Client: The target is the putative N-acetyltransferase YoaA: MVTKDNPIKVFAIEIEGEAAGSIGIFPQTDIHEKSAEIGYWLSEKYWRNGIMSSAVRDIVKYGFDTFDIVRIYAKPFSSNERSQRVLEKAGFALEARLKKALYKNGEFMDELIYVRFKE

The starting antibody Fv is: VH: QVQLVQSGAEVKKPGSSVKVSCKASGYTSNTEFISWVRQAPGQGLEYLGIIFRGTGDPNYNEKFKGRVTITADKSTSTAYMELSSLRSEDTAVYYCARSRMRLLPSPPYPEVWGQGTMVTVSS VL: DVVMTQSPLSLPVTLGQPASISCRSSQSLLNSNGKSVLYWFQQRPGQSPRRLIYEASKRDSGVPDRFSGSGSGTDFTLKISRVEAEDVGVYYCMQKRGFQKTFGQGTKLEIK

Predicted structure:
Amino acid sequence: MVTKDNPIKVFAIEIEGEAAGSIGIFPQTDIHEKSAEIGYWLSEKYWRNGIMSSAVRDIVKYGFDTFDIVRIYAKPFSSNERSQRVLEKAGFALEARLKKALYKNGEFMDELIYVRFKE
Amino acid sequence: QVQLVQSGAEVKKPGSSVKVSCKASGYTSNTEFISWVRQAPGQGLEYLGIIFRGTGDPNYNEKFKGRVTITADKSTSTAYMELSSLRSEDTAVYYCARSRMRLLPSPPYPEVWGQGTMVTVSS
Amino acid sequence: DVVMTQSPLSLPVTLGQPASISCRSSQSLLNSNGKSVLYWFQQRPGQSPRRLIYEASKRDSGVPDRFSGSGSGTDFTLKISRVEAEDVGVYYCMQKRGFQKTFGQGTKLEIK
């Protein structure tokens, strides 16, 4: 853990003494310097019960309190409805849908941009 | 602040059952775990089991398997522990305790314990 | 099953002097992240238990710095550098392995 002027950006999610997932926040640079992207994953056994939404809410507060940013966003795949619900429960709103922007495993998918603003 | 408020003291006869409630007040969510621990008079702490409130999935101390049932009611933010086939050695104070997920390396969230429920099994 | 053994079970201490409580696990308490999942609790007379130490050596919020934990794997120690009147009570170590938890027998700390 680096404690100087380099705030923590990646957190492990621990449940009952065991690793269960991870969540991170990544401030952007240059003309995007007032924005940060978040990313996360959680072990399947904890899905669909609000744990990840709670973690996302915590990271959003941490992000606005710690970094000089006004915008936090996430880019779930259109096929990842679980992540979309997590973001909505954490107060994010769908800002954009980039049609066929992603190609993986022989399939095209839309890229979604969910956003939350400071205050 | 989260507080856990347990049901009141109970006096039971051998062979009967007791069901103790543990209600969370303040800000709560289905992402919390509730553990149950008991303490016989003058004795140490003994773990009974735990429930994940989000799924309602319990896990039990093998010693009590078959006699203990732990459940949760999401709509009332209340967890329950029921102990059947009571014996005099089940006389104890029964505690519930809450835990939450932790975001490492951040410090853990405060641990919260209920006030305890005295269960007396008299012959 | 994991067995937790504390010693001593009774610990009379002179006010202001140090105290040391030992806890041994029948199995290693290291998790997949290399941390010992060992807790220390304090129970003052008439009160619910209170967590003092997590991860064998880290103090919980609000715990005075005279309390310290050490050890790894199977052997652990709780130390109080200068015992105060408010420290009277019973101290328990606890291991957590997944959703299973086991307490030691407890160590009753008293002022001589």
């Amino acid at each position: 853990m680096v404690t100087k002027d380099n705030p923590i950006k990646v957190f492990a999610i621990e449940i009952e003494g065991e690793a269960a997932g991870s969540i991170g926040i990544f401030p952007q640079t240059d003309i995007h310097e007032k924005s940060a992207e978040i990313g996360y994953w959680l072990s399947e056994k904890y899905w669909r019960n609000g744990i990840m939404s709670s973690a996302v809410r915590d990271i959003v507060k941490y992000g606005f309190d710690t970094f000089d940013i006004v915008r936090i966003y996430a880019k779930p795949f259109s096929s990842n409805e679980r992540s979309q619900r997590v973001l909505e429960k954490a107060g994010f709103a769908l800002e954009a849908r980039l049609k066929k922007a992603l190609y993986k495993n022989g399939e095209f998918m839309d890229e979604l941009i969910y956003v939350r603003f400071k205050e | 602040q989260v507080q856990l408020v347990q049901s009141g003291a109970e006096v039971k006869k051998p062979g009967s059952s007791v069901k103790v409630s543990c209600k969370a007040s303040g800000y709560t969510s289905n992402t919390e775990f509730i553990s149950w621990v008991r303490q016989a008079p003058g004795q140490g702490l003994e773990y009974l089991g735990i429930i994940f409130r989000g799924t309602g999935d319990p896990n039990y101390n093998e010693k009590f398997k078959g006699r203990v049932t732990i459940t949760a009611d999401k709509s009332t933010s209340t967890a329950y522990m029921e102990l059947s086939s009571l014996r005099s050695e089940d006389t104890a104070v029964y505690y519930c305790a809450r835990s939450r997920m932790r975001l490492l390396p951040s410090p853990p969230y405060p641990e919260v314990w209920g006030q305890g429920t005295m269960v007396t099994v008299s012959s | 099953d994991v067995v937790m053994t504390q010693s001593p079970l009774s610990l009379p201490v002179t006010l202001g002097q140090p105290a040391s409580i030992s806890c041994r696990s029948s199995q290693s308490l290291l998790n997949s992240n290399g941390k010992s999942v060992l807790y220390w609790f304090q129970q003052r007379p008439g009160q619910s238990p209170r967590r003092l130490i997590y991860e064998a050596s880290k103090r919980d919020s609000g715990v005075p710095d005279r309390f310290s934990g050490s050890g790894s794997g199977t052997d652990f120690t709780l130390k109080i550098s200068r015992v105060e009147a408010e420290d009277v009570g019973v101290y328990y170590c606890m291991q957590k392995r997944g959703f299973q938890k086991t307490f030691g027998q407890g160590t009753k700390l008293e002022i001589k």

Consultant: All structures and binding outcomes here come from computation, not measurement.

Client: Numbering each chain sequentially, VL K96→N replaces a lysine that lies against target E16 and forms a salt bridge with it. Which is predicted to bind more tightly, this variant or the start?

Consultant: The start, by far, so it remains the incumbent. The variant cannot be placed reliably, but losing a long, positive side chain beside an acidic residue is a plausible cause.

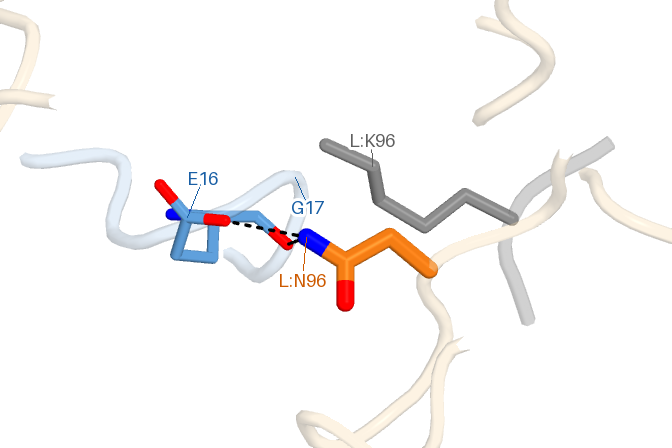
VL K96→N near target E16 and G17, with the old side chain gray, the new one orange and target residues blue. Dashes in these pictures mark polar contacts in a single prediction; the text follows the consensus of the predictions, so the two can differ.

Client: VH F33 rests against target I15 and E16. Is VH F33→Y worth pursuing?

Consultant: No, predicted binding is worse. Its pose is uncertain, so crowding by the added hydroxyl is only a guess.

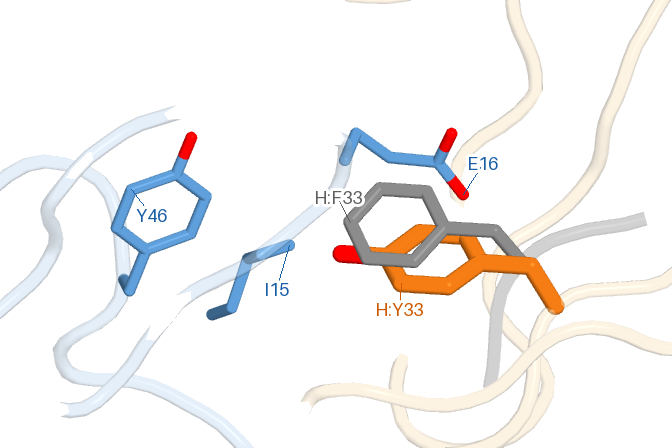
VH F33→Y with target I15, E16 and Y46.

Client: VH G54 just grazes target N49. How would VH G54→L change the interaction?

Consultant: It is expected to change little. Leucine reaches target G50, but that contact apparently adds no net benefit, and glycine stays.

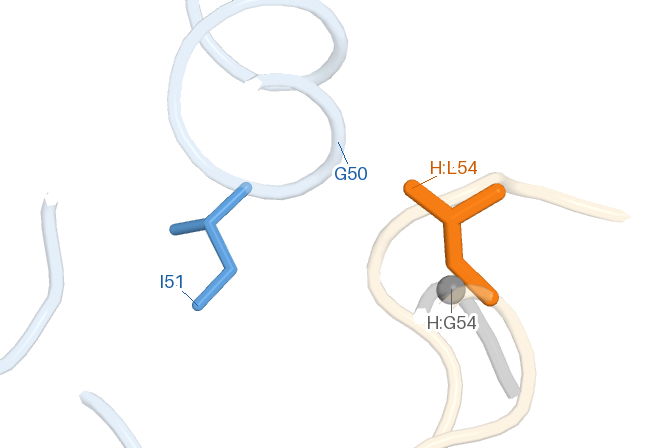
VH G54→L near target G50 and I51, with the old binder overlaid on the new pose.

Client: VH F52 contacts target Y46, N49 and I51, while VL F99 contacts target E16. Is VH F52→Y/VL F99→L a predicted improvement?

Consultant: No, it roughly equals the incumbent, which stays. Tyrosine loses target Y46, keeps the other two contacts and hydrogen-bonds to the target N49 backbone. Leucine still meets target E16. Gains and losses may cancel.

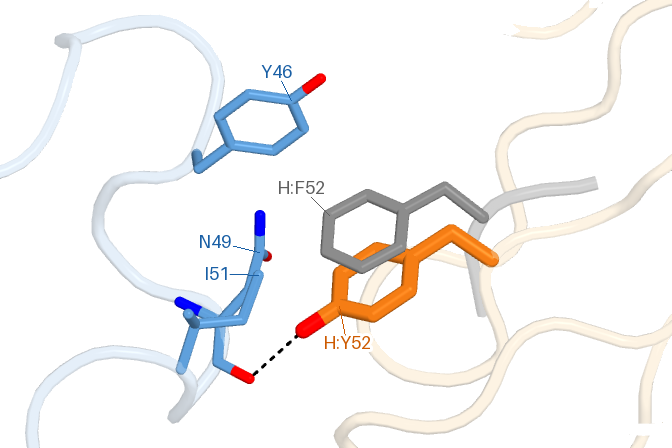
VH F52→Y with target Y46, N49 and I51.

Client: VH I50 sits against target E16, and VH Y109 hydrogen-bonds to target D58. Does binding survive VH I50→W/VH Y109→F intact?

Consultant: No, it is predicted to weaken greatly, and no dependable pose emerges. Tryptophan may be too bulky, and phenylalanine lacks the bonding hydroxyl. Either or both could be responsible.

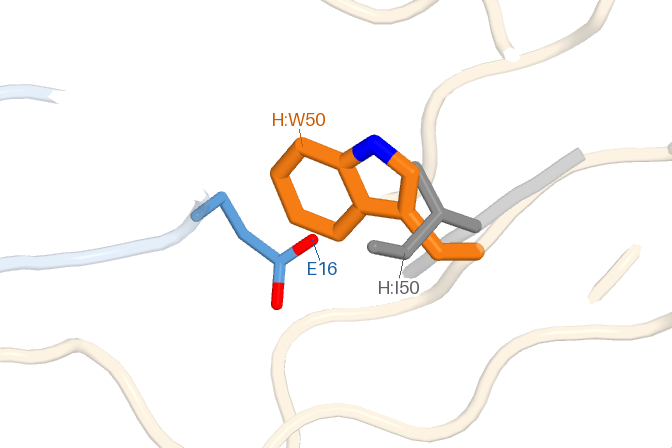
VH I50→W beside target E16, with the variant overlaid on the earlier pose.

Client: VH E32, in CDR-H1, has no consistent target contact. With VH E32→Y, is binding tightened or loosened?

Consultant: Greatly tightened in the prediction, making this the incumbent. Tyrosine has no consistent contact either. Elsewhere, VH N59 gains a hydrogen bond to target N49 and VH R100 a backbone bond to target E16, while VL K96 loses its salt bridge to that glutamate. The effect looks indirect, perhaps from reshaping the loop or removing a negative charge near an acidic surface.

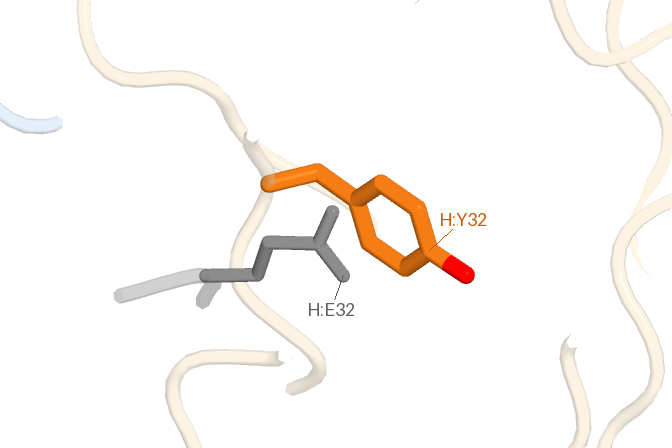
VH E32→Y, with no target residue close enough to draw.

Client: VH L103, in CDR-H3, nestles against target F11 and I13. Which binds more tightly, the VH L103→V variant or the incumbent?

Consultant: The incumbent, as modelled. Valine keeps target F11 but loses I13, and neighbouring VH L104 stops contacting target E14. This hydrophobic patch probably needs leucine's reach.

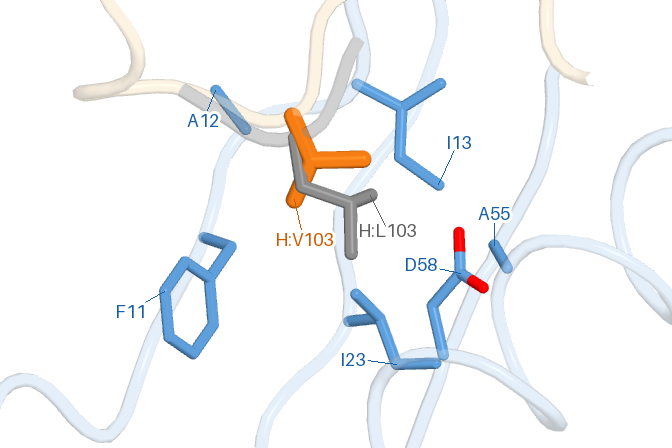
VH L103→V amid target residues including F11, I13 and I23.

Client: VL Y39 hydrogen-bonds to the target E16 backbone. Is VL Y39→N worth pursuing?

Consultant: Not for binding, which is predicted to be unchanged. Asparagine only brushes target E16, and VH R100 loses its backbone bond there. VL K96 regains its salt bridge to that residue, which may compensate.

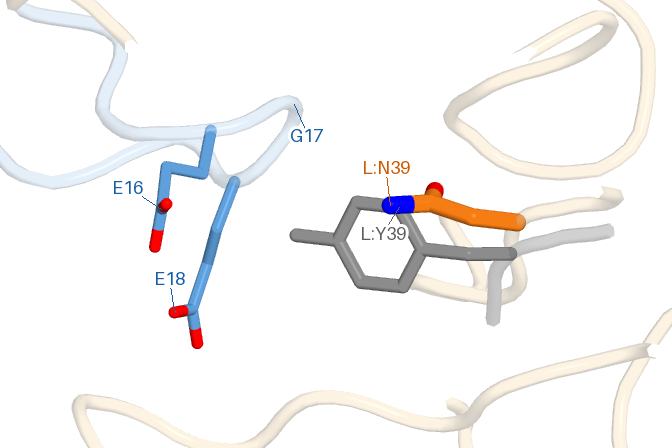
VL Y39→N with target E16, G17 and E18.

Client: VH S99 touches target E16 and hydrogen-bonds to it. How would VH S99→W change the interaction?

Consultant: It is predicted to weaken it. Tryptophan still touches the glutamate but makes no hydrogen bond, suggesting that a small hydroxyl suits this carboxylate better than a large ring.

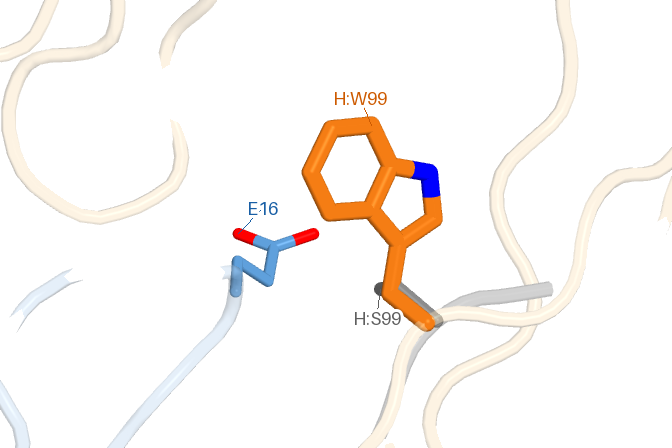
VH S99→W beside target E16.

Client: VH I50 now only grazes target E16. VL K96 contacts that residue, pairs with target E18 and hydrogen-bonds to target Y46. Is VH I50→Y/VL K96→I expected to improve on the incumbent?

Consultant: No, it is a predicted step backward, and the pose shifts. Tyrosine finds no lasting contact, while isoleucine keeps only the contact with target E16. Losing lysine's polar interactions would fit the VL K96→N result, though the tyrosine may also contribute.

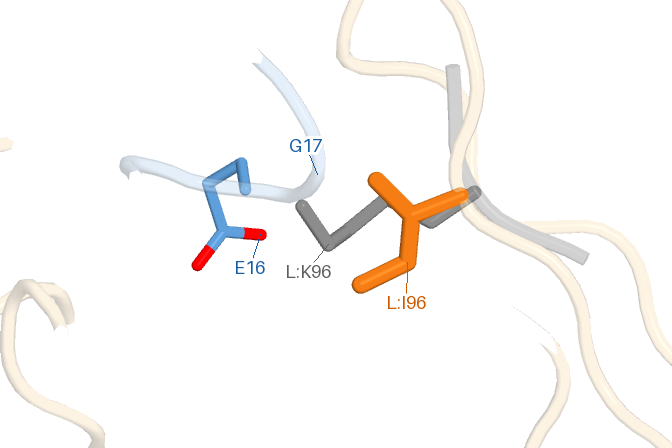
VL K96→I near target E16 and G17, with the old binder overlaid on the new pose.

Client: VL E55, in CDR-L2, lightly touches target G17. Does binding survive VL E55→Q intact?

Consultant: Yes, predicted binding is about the same, so the incumbent stays. Glutamine hydrogen-bonds to target E14 and the target G17 backbone. Losses elsewhere, including the backbone bond from VH R100 to target E16, may offset this.

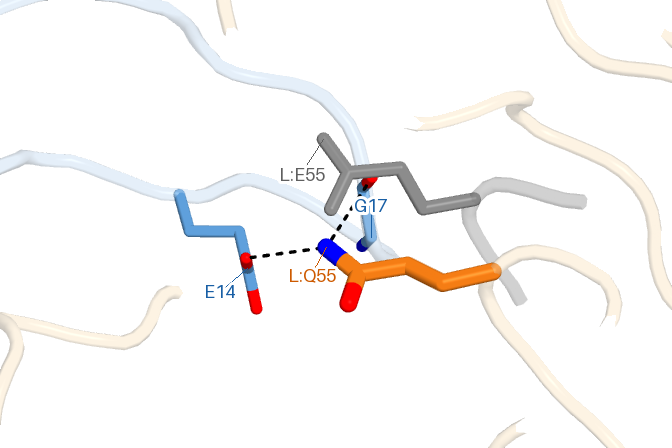
VL E55→Q with target E14 and G17.

Client: VH R102 lies along target E14, making both a backbone hydrogen bond and a salt bridge. The VL G98 backbone bonds to target Y46. Does VH R102→Y/VL G98→I tighten or loosen binding?

Consultant: It loosens predicted binding sharply, leaving no trustworthy pose. Tyrosine cannot supply the positive charge, and isoleucine may strain or crowd CDR-L3 where glycine fits. Their effects cannot be separated.

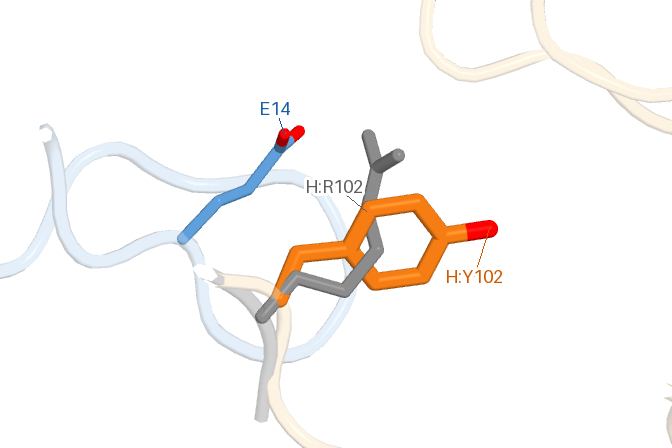
VH R102→Y beside target E14.

Client: VL N31 hydrogen-bonds to target E18, and VL F99 now covers target Y46, N49 and I51. Which binds more tightly, VL N31→Q/VL F99→E or the incumbent?

Consultant: The prediction favors the incumbent. In a shifted pose, glutamine bonds to the target G17 backbone and glutamate forms a salt bridge with target K45. These probably fail to replace the aromatic packing, though neither substitution is isolated.

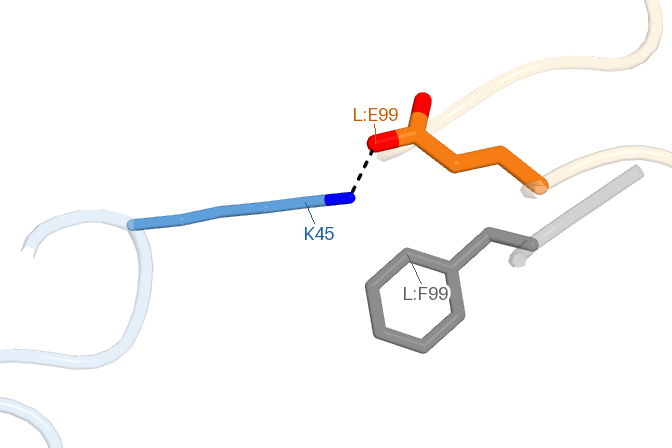
VL F99→E near target K45, with the old binder overlaid on the new pose.

Client: VH N30 has no stable target contact. VH L104 touches target A12 and E14, pairing backbones with the alanine. Is VH N30→D/VH L104→V worth pursuing?

Consultant: Yes, it is predicted to bind better and becomes the incumbent. Aspartate brushes target S54 and R57, while valine keeps the backbone bond and the target E14 contact. The pose shifts, and target D58 gains a salt bridge from VH R100 and a hydrogen bond from VH Y109. Closer engagement of that helix may explain the gain, which belongs to the pair.

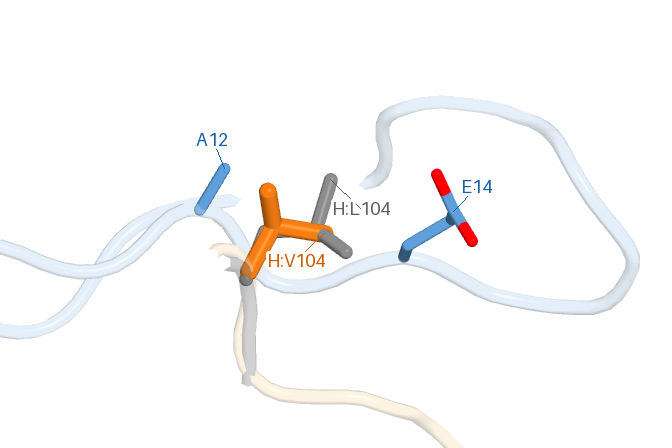
VH L104→V with target A12 and E14.

Client: VH F33 now leans on target I15. How would VH F33→L change the interaction?

Consultant: It is predicted to strengthen it, and this variant becomes the incumbent. Leucine only skims target I15 and E16, but VH Y27 now bonds to target R57, VH D30 bonds to target S54, and VH Y32 meets target I51. The smaller side chain may let CDR-H1 settle closer, outweighing losses such as the salt bridge from VH R102 to target E14. That would also fit the poorer result with tyrosine here.

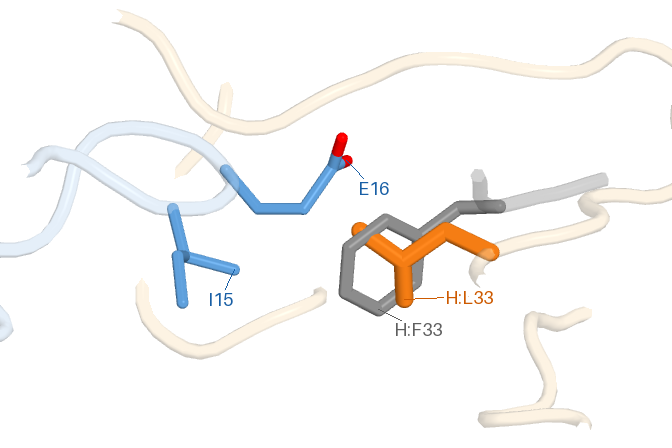
VH F33→L with target I15 and E16.

Client: VH F52 now contacts target I15, Y46, N49 and I51. Is VH F52→Y alone a predicted improvement?

Consultant: No, a step backward. Tyrosine keeps only target N49 and I51, while VH Y27 loses target R57 and VH Y32 loses target I51. The hydroxyl may fit poorly in this arrangement. Its neutral result alongside VL F99→L suggests that the cost depends on the surrounding residues.

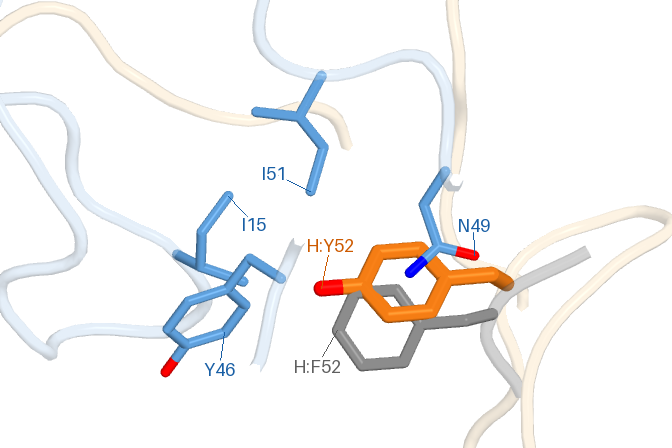
VH F52→Y with target I15, Y46, N49 and I51.

Client: Which design ranks best overall?

Consultant: The one carrying VH N30→D/E32→Y/F33→L/L104→V, with a confidently modelled interface and far better predicted binding than the start: VH: QVQLVQSGAEVKKPGSSVKVSCKASGYTSDTYLISWVRQAPGQGLEYLGIIFRGTGDPNYNEKFKGRVTITADKSTSTAYMELSSLRSEDTAVYYCARSRMRLVPSPPYPEVWGQGTMVTVSS VL: DVVMTQSPLSLPVTLGQPASISCRSSQSLLNSNGKSVLYWFQQRPGQSPRRLIYEASKRDSGVPDRFSGSGSGTDFTLKISRVEAEDVGVYYCMQKRGFQKTFGQGTKLEIK

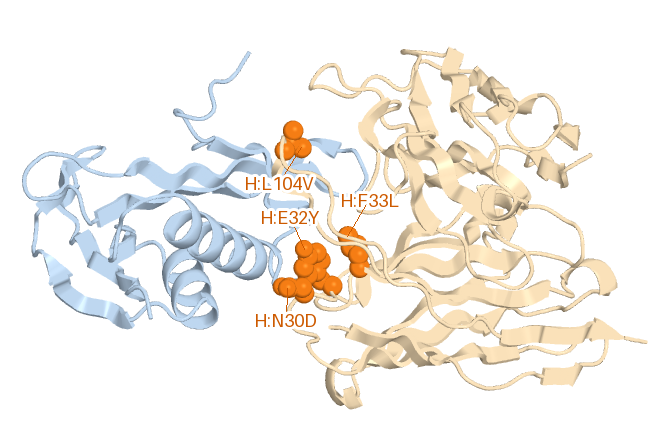
The final complex, with the target pale blue, the binder pale orange and side chains that differ from the start as orange spheres.

Client: What does this target want from a binder?

Consultant: The predictions favor a CDR-H3 that runs along the target's strand, with VH R102 and V104 bonding to the backbone of target E14 and A12. Hydrophobic VH M101, L103 and P105 between them cover target I8, F11, I13 and I51, while the rings of VH F52 and VL F99 meet target I15 and Y46.

Around target E16, they favor positive VL K96 and K101 and the small hydroxyl of VH S99. On the helix, VH Y27 and D30 engage target R57, and VH R100 and Y109 engage target D58. In CDR-H1, tyrosine is preferred to glutamate at VH 32, and leucine to an aromatic ring at VH 33.

They argue against removing the charge at VL 96, shortening VH 103, putting a bulky ring at VH 99 or adding a hydroxyl at VH 52 in the final design. Large aromatics at VH 50, an acid at VL 99, and replacing VH R102, VH Y109 or VL G98 also look risky, though that evidence comes only from paired substitutions.